A phenylalanine on a helix, flanked by leucine, methionine and acidic side chains, marks this site on a bacterial antitoxin VbhA domain-containing protein.

Target sequence: MQHDAIPSELPRAPFDLNDFARRAVLAGIHQAVDDPSEMKFRIMLARDCGHLTDTQAREMIVAHKLEAA

Starting nanobody: DVQLVESGGGLVNPGGSLRLSCAASGRTSGDYVMGWFRQAPGKEREFVVAINRKRYTLDAVSLEGRFTISRDNAKNTVYLQINSLRPEDTAVYYCASGRRRGGGGGVVGRGFKYWGQGTLVTVSS

Structure prediction before any mutation:
Amino acid sequence: MQHDAIPSELPRAPFDLNDFARRAVLAGIHQAVDDPSEMKFRIMLARDCGHLTDTQAREMIVAHKLEAA
Amino acid sequence: DVQLVESGGGLVNPGGSLRLSCAASGRTSGDYVMGWFRQAPGKEREFVVAINRKRYTLDAVSLEGRFTISRDNAKNTVYLQINSLRPEDTAVYYCASGRRRGGGGGVVGRGFKYWGQGTLVTVSS
């Protein structure tokens, strides 16, 4: 079924280093929720580092209303 | 304008560690991002890691956490600690700087205006 636009619903494997790293990246993005400019920077950096796809980053930008940030 | 000077490159054994430095001078005020790229012989330049003024940092997922950036804002210097060196890490390492705001592009592709001349890291095979 559908999930939030934020990829907090990533697949859960018994133990997956990529899943752990991705969750840490998402936590870092959300630490900046009160600073839109910083939050947008962290989302775009995560995309450029390969932790998020272009689509995931775009969806997060829209979901948090960061287009103008 | 900003000038960037890298240092610390050299020849190292596999499994070893190396610390690169990048000293920035000139107009470094504002919300600048600093980063490291590398270019191996015959390959395109690739992103390694970046850090912003708030010291938030993230490395490329392919590097498996072996590359750590830090910055000393008082000295306008960033450092790249490279651990568990592998022969495929052999490359010229470039320091880069740019404004955090990009014109609609990503941090890596469109955010870096200023570049150093590079420092060579050779990992013996």

All structures and outcomes here are computed, and none is measured. Numbering runs sequentially along each chain, not by an antibody scheme.

At the start, the binder's V33, N52, R100 and V107 surround that phenylalanine, target F41. CDR2 reaches the target's acidic D35 and E38 and a hydrophobic patch formed by V25, L45, A46 and C49. Each step mutates the baseline, the best binder so far, and mutations carry forward only where stated.

## Step 1: G105R

G105, in CDR3, grazes target M44 and R47. Arginine is predicted to be tolerated, and the baseline stays. It brushes the same residues, apparently adding little.

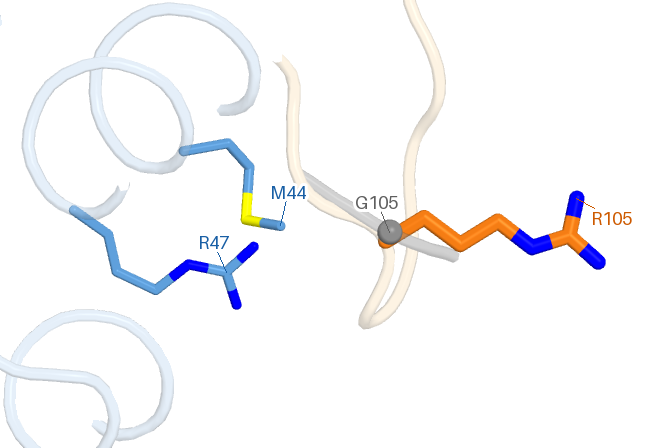
G105R beside target M44 and R47, with the old side chain gray, the new one orange and target residues blue. In every panel, a dashed line is a polar contact in that particular model; the text goes by what most predictions agree on, which may be fewer bonds.

## Step 2: Y56R, R100E, G106E, V108Q

Y56 rests on target R42 and L45, R100 engages S37, E38 and F41, G106 skims M44, R47 and D48, and V108 holds D48. The set is predicted to impair binding. No reliable pose emerges, but repulsion is plausible, since R56 would face target R42 and E100 target E38.

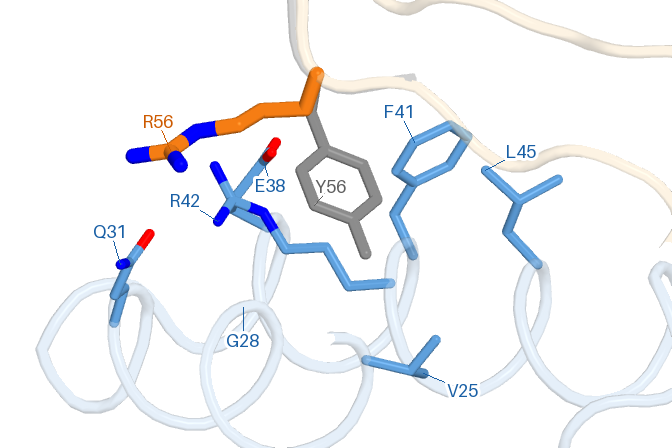
Y56R overlaid on the baseline pose, near target R42 and L45.

## Step 3: V33I, L58F, R100N, V108I

V33 and R100 contact target F41, L58 covers the hydrophobic patch, and V108 meets target D48. This variant is inferior by the score. Its placement is uncertain, and no single mutation can be blamed.

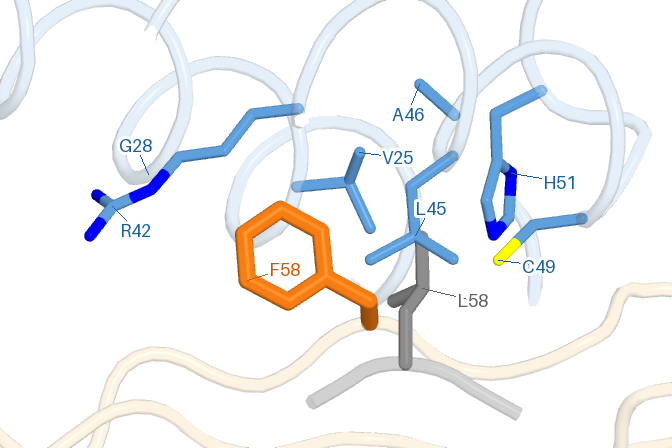
L58F among target V25, L45, A46 and C49.

## Step 4: G105P

Proline replaces the glycine that skirts target M44 and R47. The score is essentially unchanged, and the baseline stands. P105 grazes target D54, while binder R100 loses its salt bridge to E38, which suggests that this bridge is dispensable.

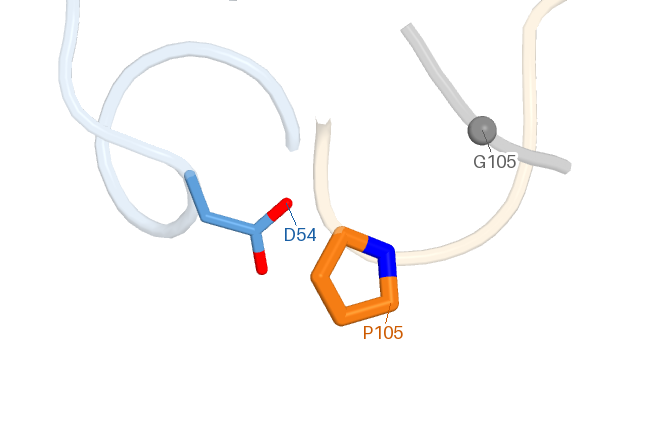
G105P near target D54, with the old binder overlaid on the new pose.

## Step 5: V107T

V107 lies against target F41 and L45, its backbone hydrogen-bonded to D48. Threonine is predicted to be advantageous and enters the baseline. T107 makes no steady contact, but binder V108 takes over F41 and L45, losing its own backbone bond to D48. The polar side chain may favor a better loop arrangement.

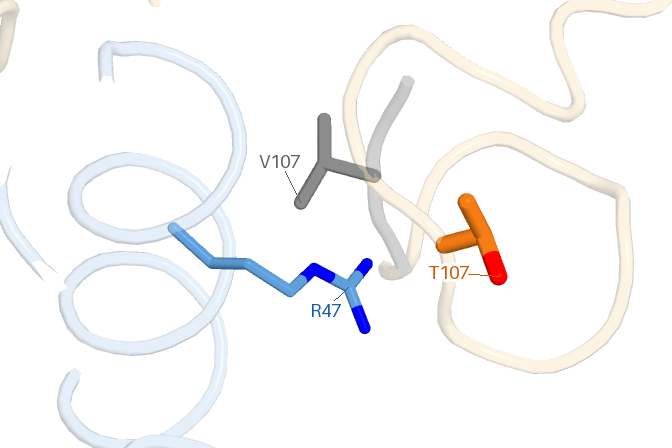
V107T near target R47, with the old binder overlaid on the new pose.

## Step 6: L58I

L58, in CDR2, sits on target V25, L45, A46 and C49. Its isomer is predicted to be severely damaging. The binder has no dependable pose, perhaps because branching nearer the backbone fits poorly among the present neighbors.

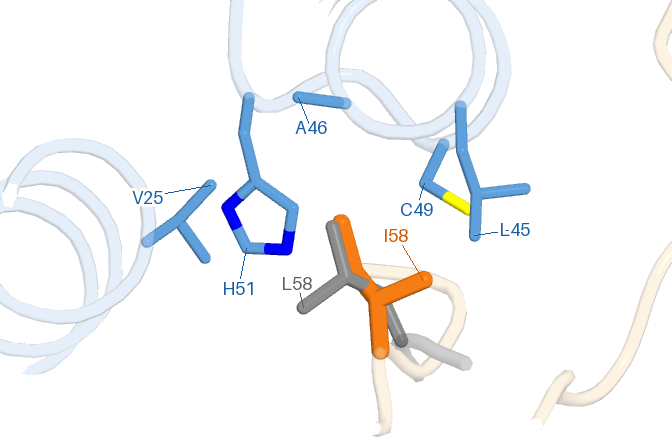
L58I against target V25, L45, A46 and C49.

## Step 7: D31V, V33I, I51V, L58S

D31 has no steady contact, V33 touches target F41, I51 just reaches it, and L58 covers the hydrophobic patch. The modelled interface deteriorates sharply, leaving no trustworthy pose. Small, polar serine probably covers the patch poorly, though the other mutations may contribute.

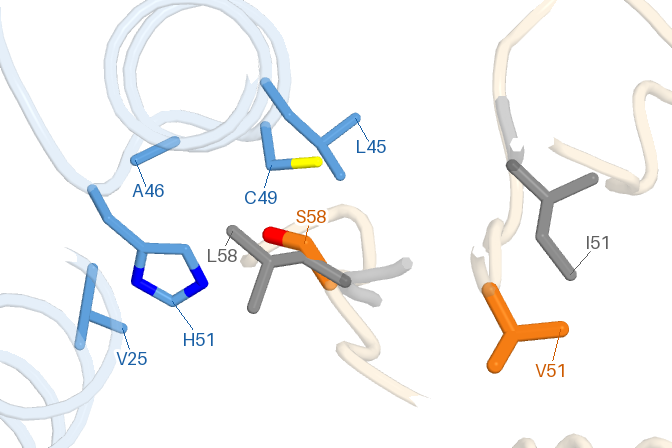
L58S and I51V with target V25, L45 and C49.

## Step 8: K54R, G105S

K54, in CDR2, forms a salt bridge with target D35, while G105 now has no stable partner. The pair is predicted to improve binding and is carried forward. R54 bridges both target D35 and E38, despite the nearby positive R42. Since S105 makes no steady contact, arginine's broad charged group is the likelier cause, although it is not tested alone.

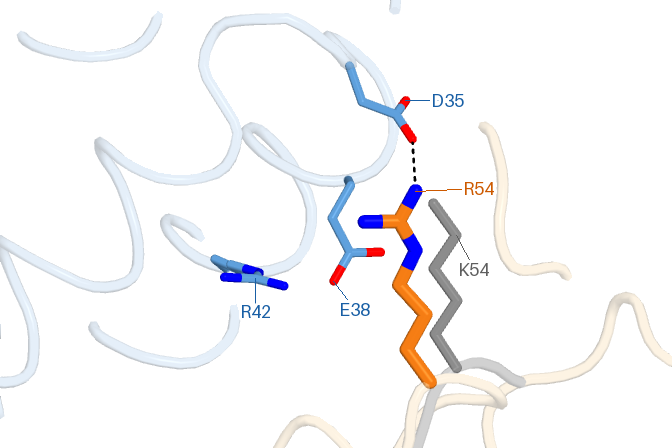
K54R with target D35, E38 and R42.

## Step 9: T57I, G102R, S105V, T107I

T57 brushes target L45 and G102 target A69, while S105 and T107 lack lasting contacts. The result is far inferior by the score. With no reliable placement, contacts cannot explain the loss.

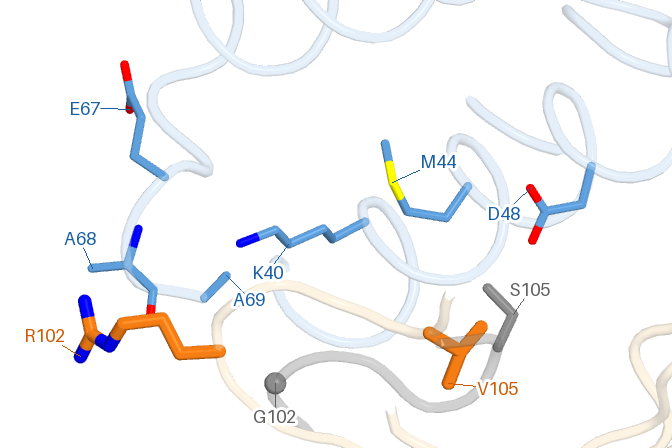
G102R and S105V overlaid on the baseline pose, near target K40, M44 and A69.

## Step 10: L58I, G98L

L58 occupies the hydrophobic patch, and G98, at the start of CDR3, has no steady contact. Together the mutations are predicted to impair binding greatly. The pose is unresolved, and adding L98 evidently does not rescue I58.

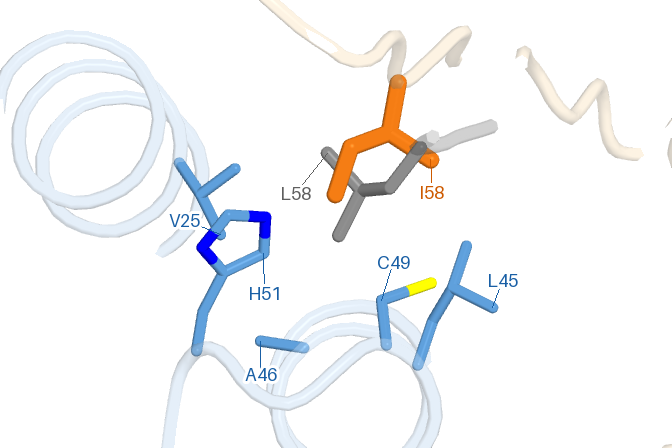
L58I beside target V25, L45, C49 and H51.

## Step 11: V33A, Y56F, L58I, G98L

The previous pair returns with mutations at V33, which touches target F41, and Y56, which touches F41, R42 and L45. The modelled interface improves, and all four join the baseline.

The pose shifts. A33 meets target L45, F56 extends to V25 and G28, I58 covers the patch and H51, and L98 lies across F41, L45 and D48. Comparison with step 10 shows that V33A, Y56F or both make the difference. A smaller residue at 33 may leave room for L98, and losing the hydroxyl at 56 may let the ring settle on nonpolar surface.

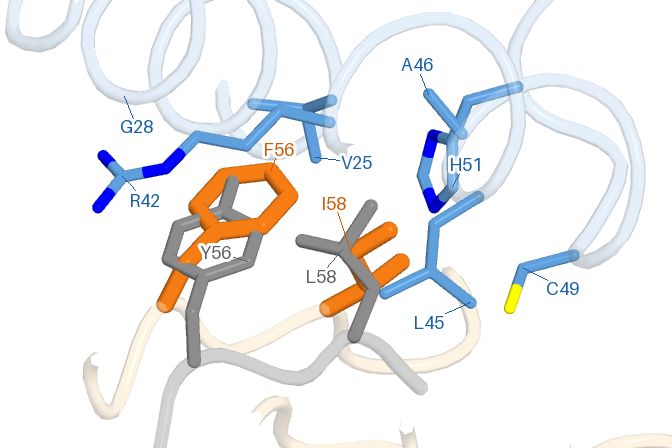
L58I and Y56F with target V25, G28, R42 and L45.

## Step 12: G111Y

G111, in CDR3, lightly contacts target D48. Tyrosine is predicted to be highly damaging. It too only grazes D48, so contacts offer no explanation, though the loop may need glycine's flexibility.

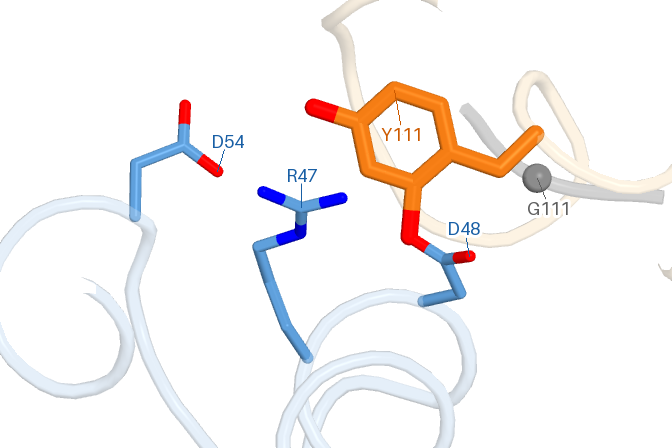
G111Y near target R47, D48 and D54.

## Step 13: F112G

F112, in CDR3, leans on target C49. Without its ring, the modelled interface deteriorates drastically. No convincing pose remains, suggesting that the ring covers C49, supports the loop, or both.

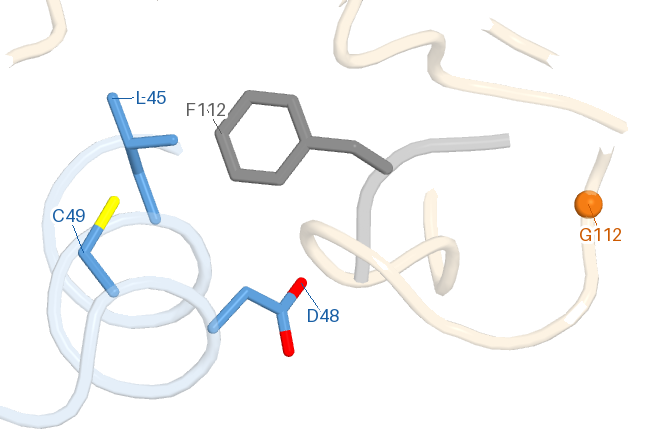
F112G overlaid on the baseline pose, near target L45, D48 and C49.

## Step 14: F56N, V108I

F56 spans target V25, G28, R42 and L45, whereas V108 no longer has a steady contact. The variant is far inferior by the score and cannot be placed reliably. Losing the aromatic ring is a likely contributor.

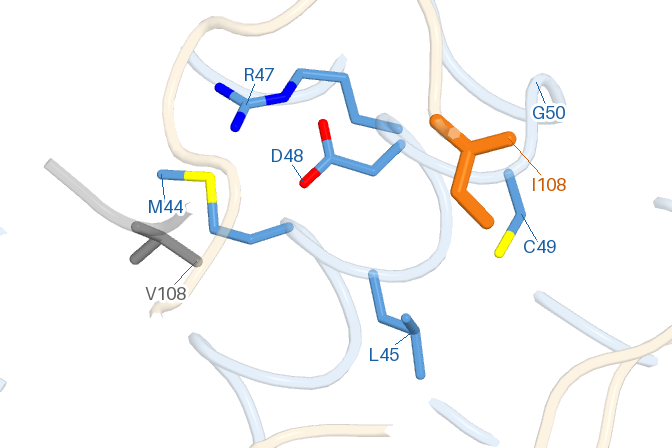
V108I overlaid on the baseline pose, near target M44, R47 and D48.

## Step 15: D31L, R54N, I58Y, R110N

D31 touches target F41 near E38, R54 pairs with D35, I58 fills the patch, and R110 has no regular partner. These mutations are predicted to impair binding severely. The pose is uncertain, but crowding by tyrosine and a lost salt bridge are both plausible.

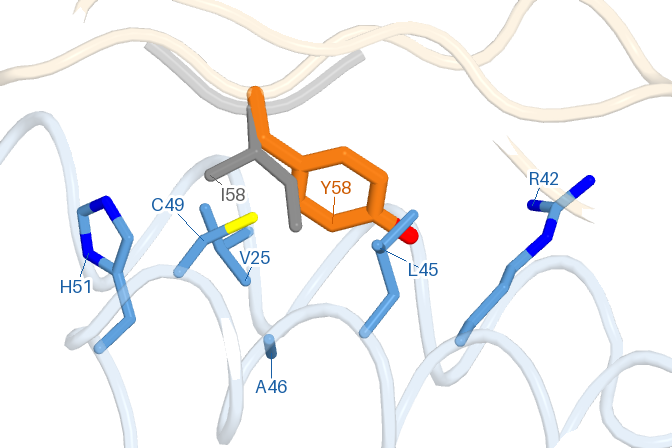
I58Y overlaid on the baseline pose, among target V25, L45 and C49.

## Step 16: R54G, F56N

R54 contacts target D35 and E38, and F56 covers V25, G28, R42 and L45. Replacing both is predicted to be very damaging. No clear pose survives, possibly because CDR2 gives up charge pairing and hydrophobic contact together.

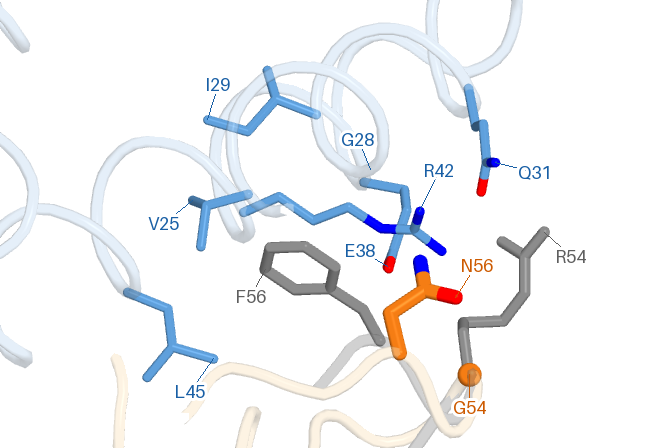
F56N and R54G overlaid on the baseline pose, near target V25, E38 and R42.

## Step 17: G109Y

G109, in CDR3, skims target D48. With tyrosine, the design is far inferior by the score. Y109 gains target M44 and a backbone hydrogen bond to R47, but the pose shifts, separating binder L98 from L45 and breaking the bridge from R100 to E38. The displacement seems to outweigh the new contacts.

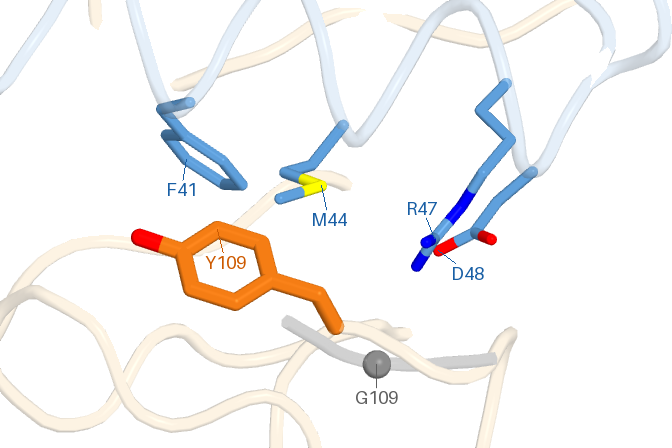
G109Y with target F41, M44, R47 and D48.

## Step 18: D59N, L98Y

The backbone of D59 hydrogen-bonds to target H51, and L98 contacts F41, L45 and D48. The pair is predicted to be advantageous and becomes part of the baseline.

N59 keeps the backbone bond. Y98 retains leucine's contacts and adds hydrogen bonds to target D48 and the M44 backbone. Binder R100 trades its bonds to target S37 and E38 for contact with M44 and a bond to the A69 backbone. Tyrosine's combination of ring and hydroxyl probably explains the gain, though N59 may share in it.

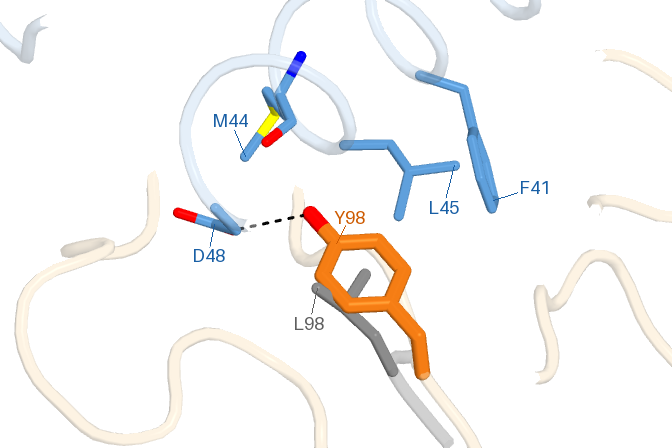
L98Y with target F41, M44, L45 and D48.

## Step 19: F56N

F56 lies over target V25, G28, R42 and L45. Asparagine alone is predicted to impair binding. N56 keeps only R42, supporting the inference that this surface prefers a large nonpolar side chain.

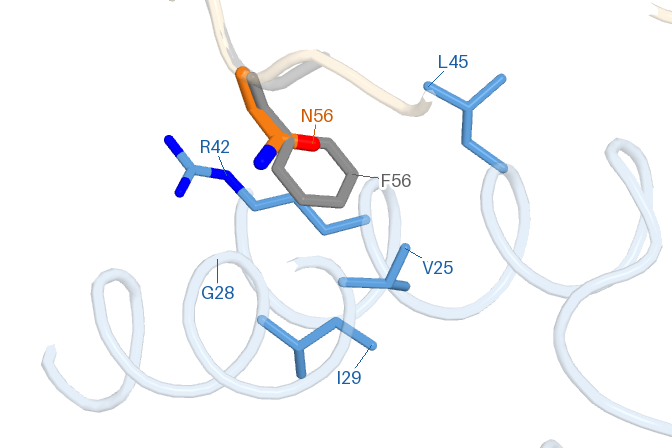
F56N with target V25, G28, R42 and L45.

## What the predictions favor

The best design comes from step 18 and is far superior to the start by the score, with a confidently modelled interface. It carries V33A, K54R, Y56F, L58I, D59N, G98Y, G105S and V107T.

Final sequence: DVQLVESGGGLVNPGGSLRLSCAASGRTSGDYAMGWFRQAPGKEREFVVAINRRRFTINAVSLEGRFTISRDNAKNTVYLQINSLRPEDTAVYYCASYRRRGGGSGTVGRGFKYWGQGTLVTVSS

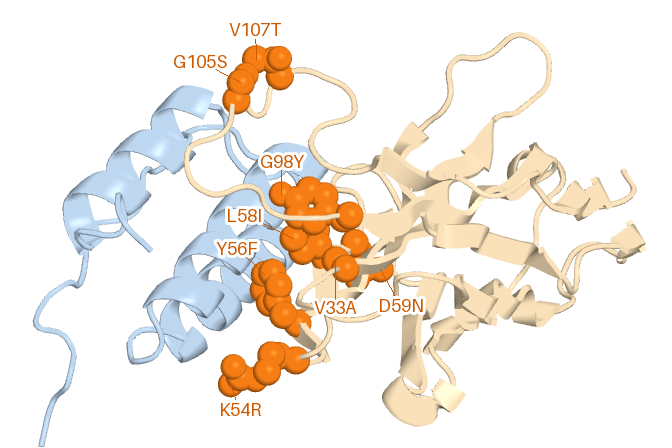
The final complex, with the target pale blue, the binder pale orange and side chains that differ from the start as orange spheres.

The predictions favor a closely fitted hydrophobic center. Binder F56 and I58 cover the target patch around V25 and L45, a small A33 meets F41 and L45, and aromatic F47 and F112 rest on C49. Position 98 suits tyrosine, which covers target F41 and L45 while bonding to D48 and the M44 backbone.

Around this center, they favor basic side chains facing the target's acids, with binder R54 at D35 and R110 at D48 and D54. Binder N52 bonds to target E38, and the backbone at 59 to H51. Threonine is preferred to valine at 107, while 105 accepts varied residues.

The models disfavor asparagine at 56, removing the ring at 112, and tyrosine in place of G109 or G111. Every variant with an aromatic or polar residue at 58 also scores lower, although each carries other mutations. Even I58 is favored only alongside changes nearby, so positions 33, 56, 58 and 98 are best designed together.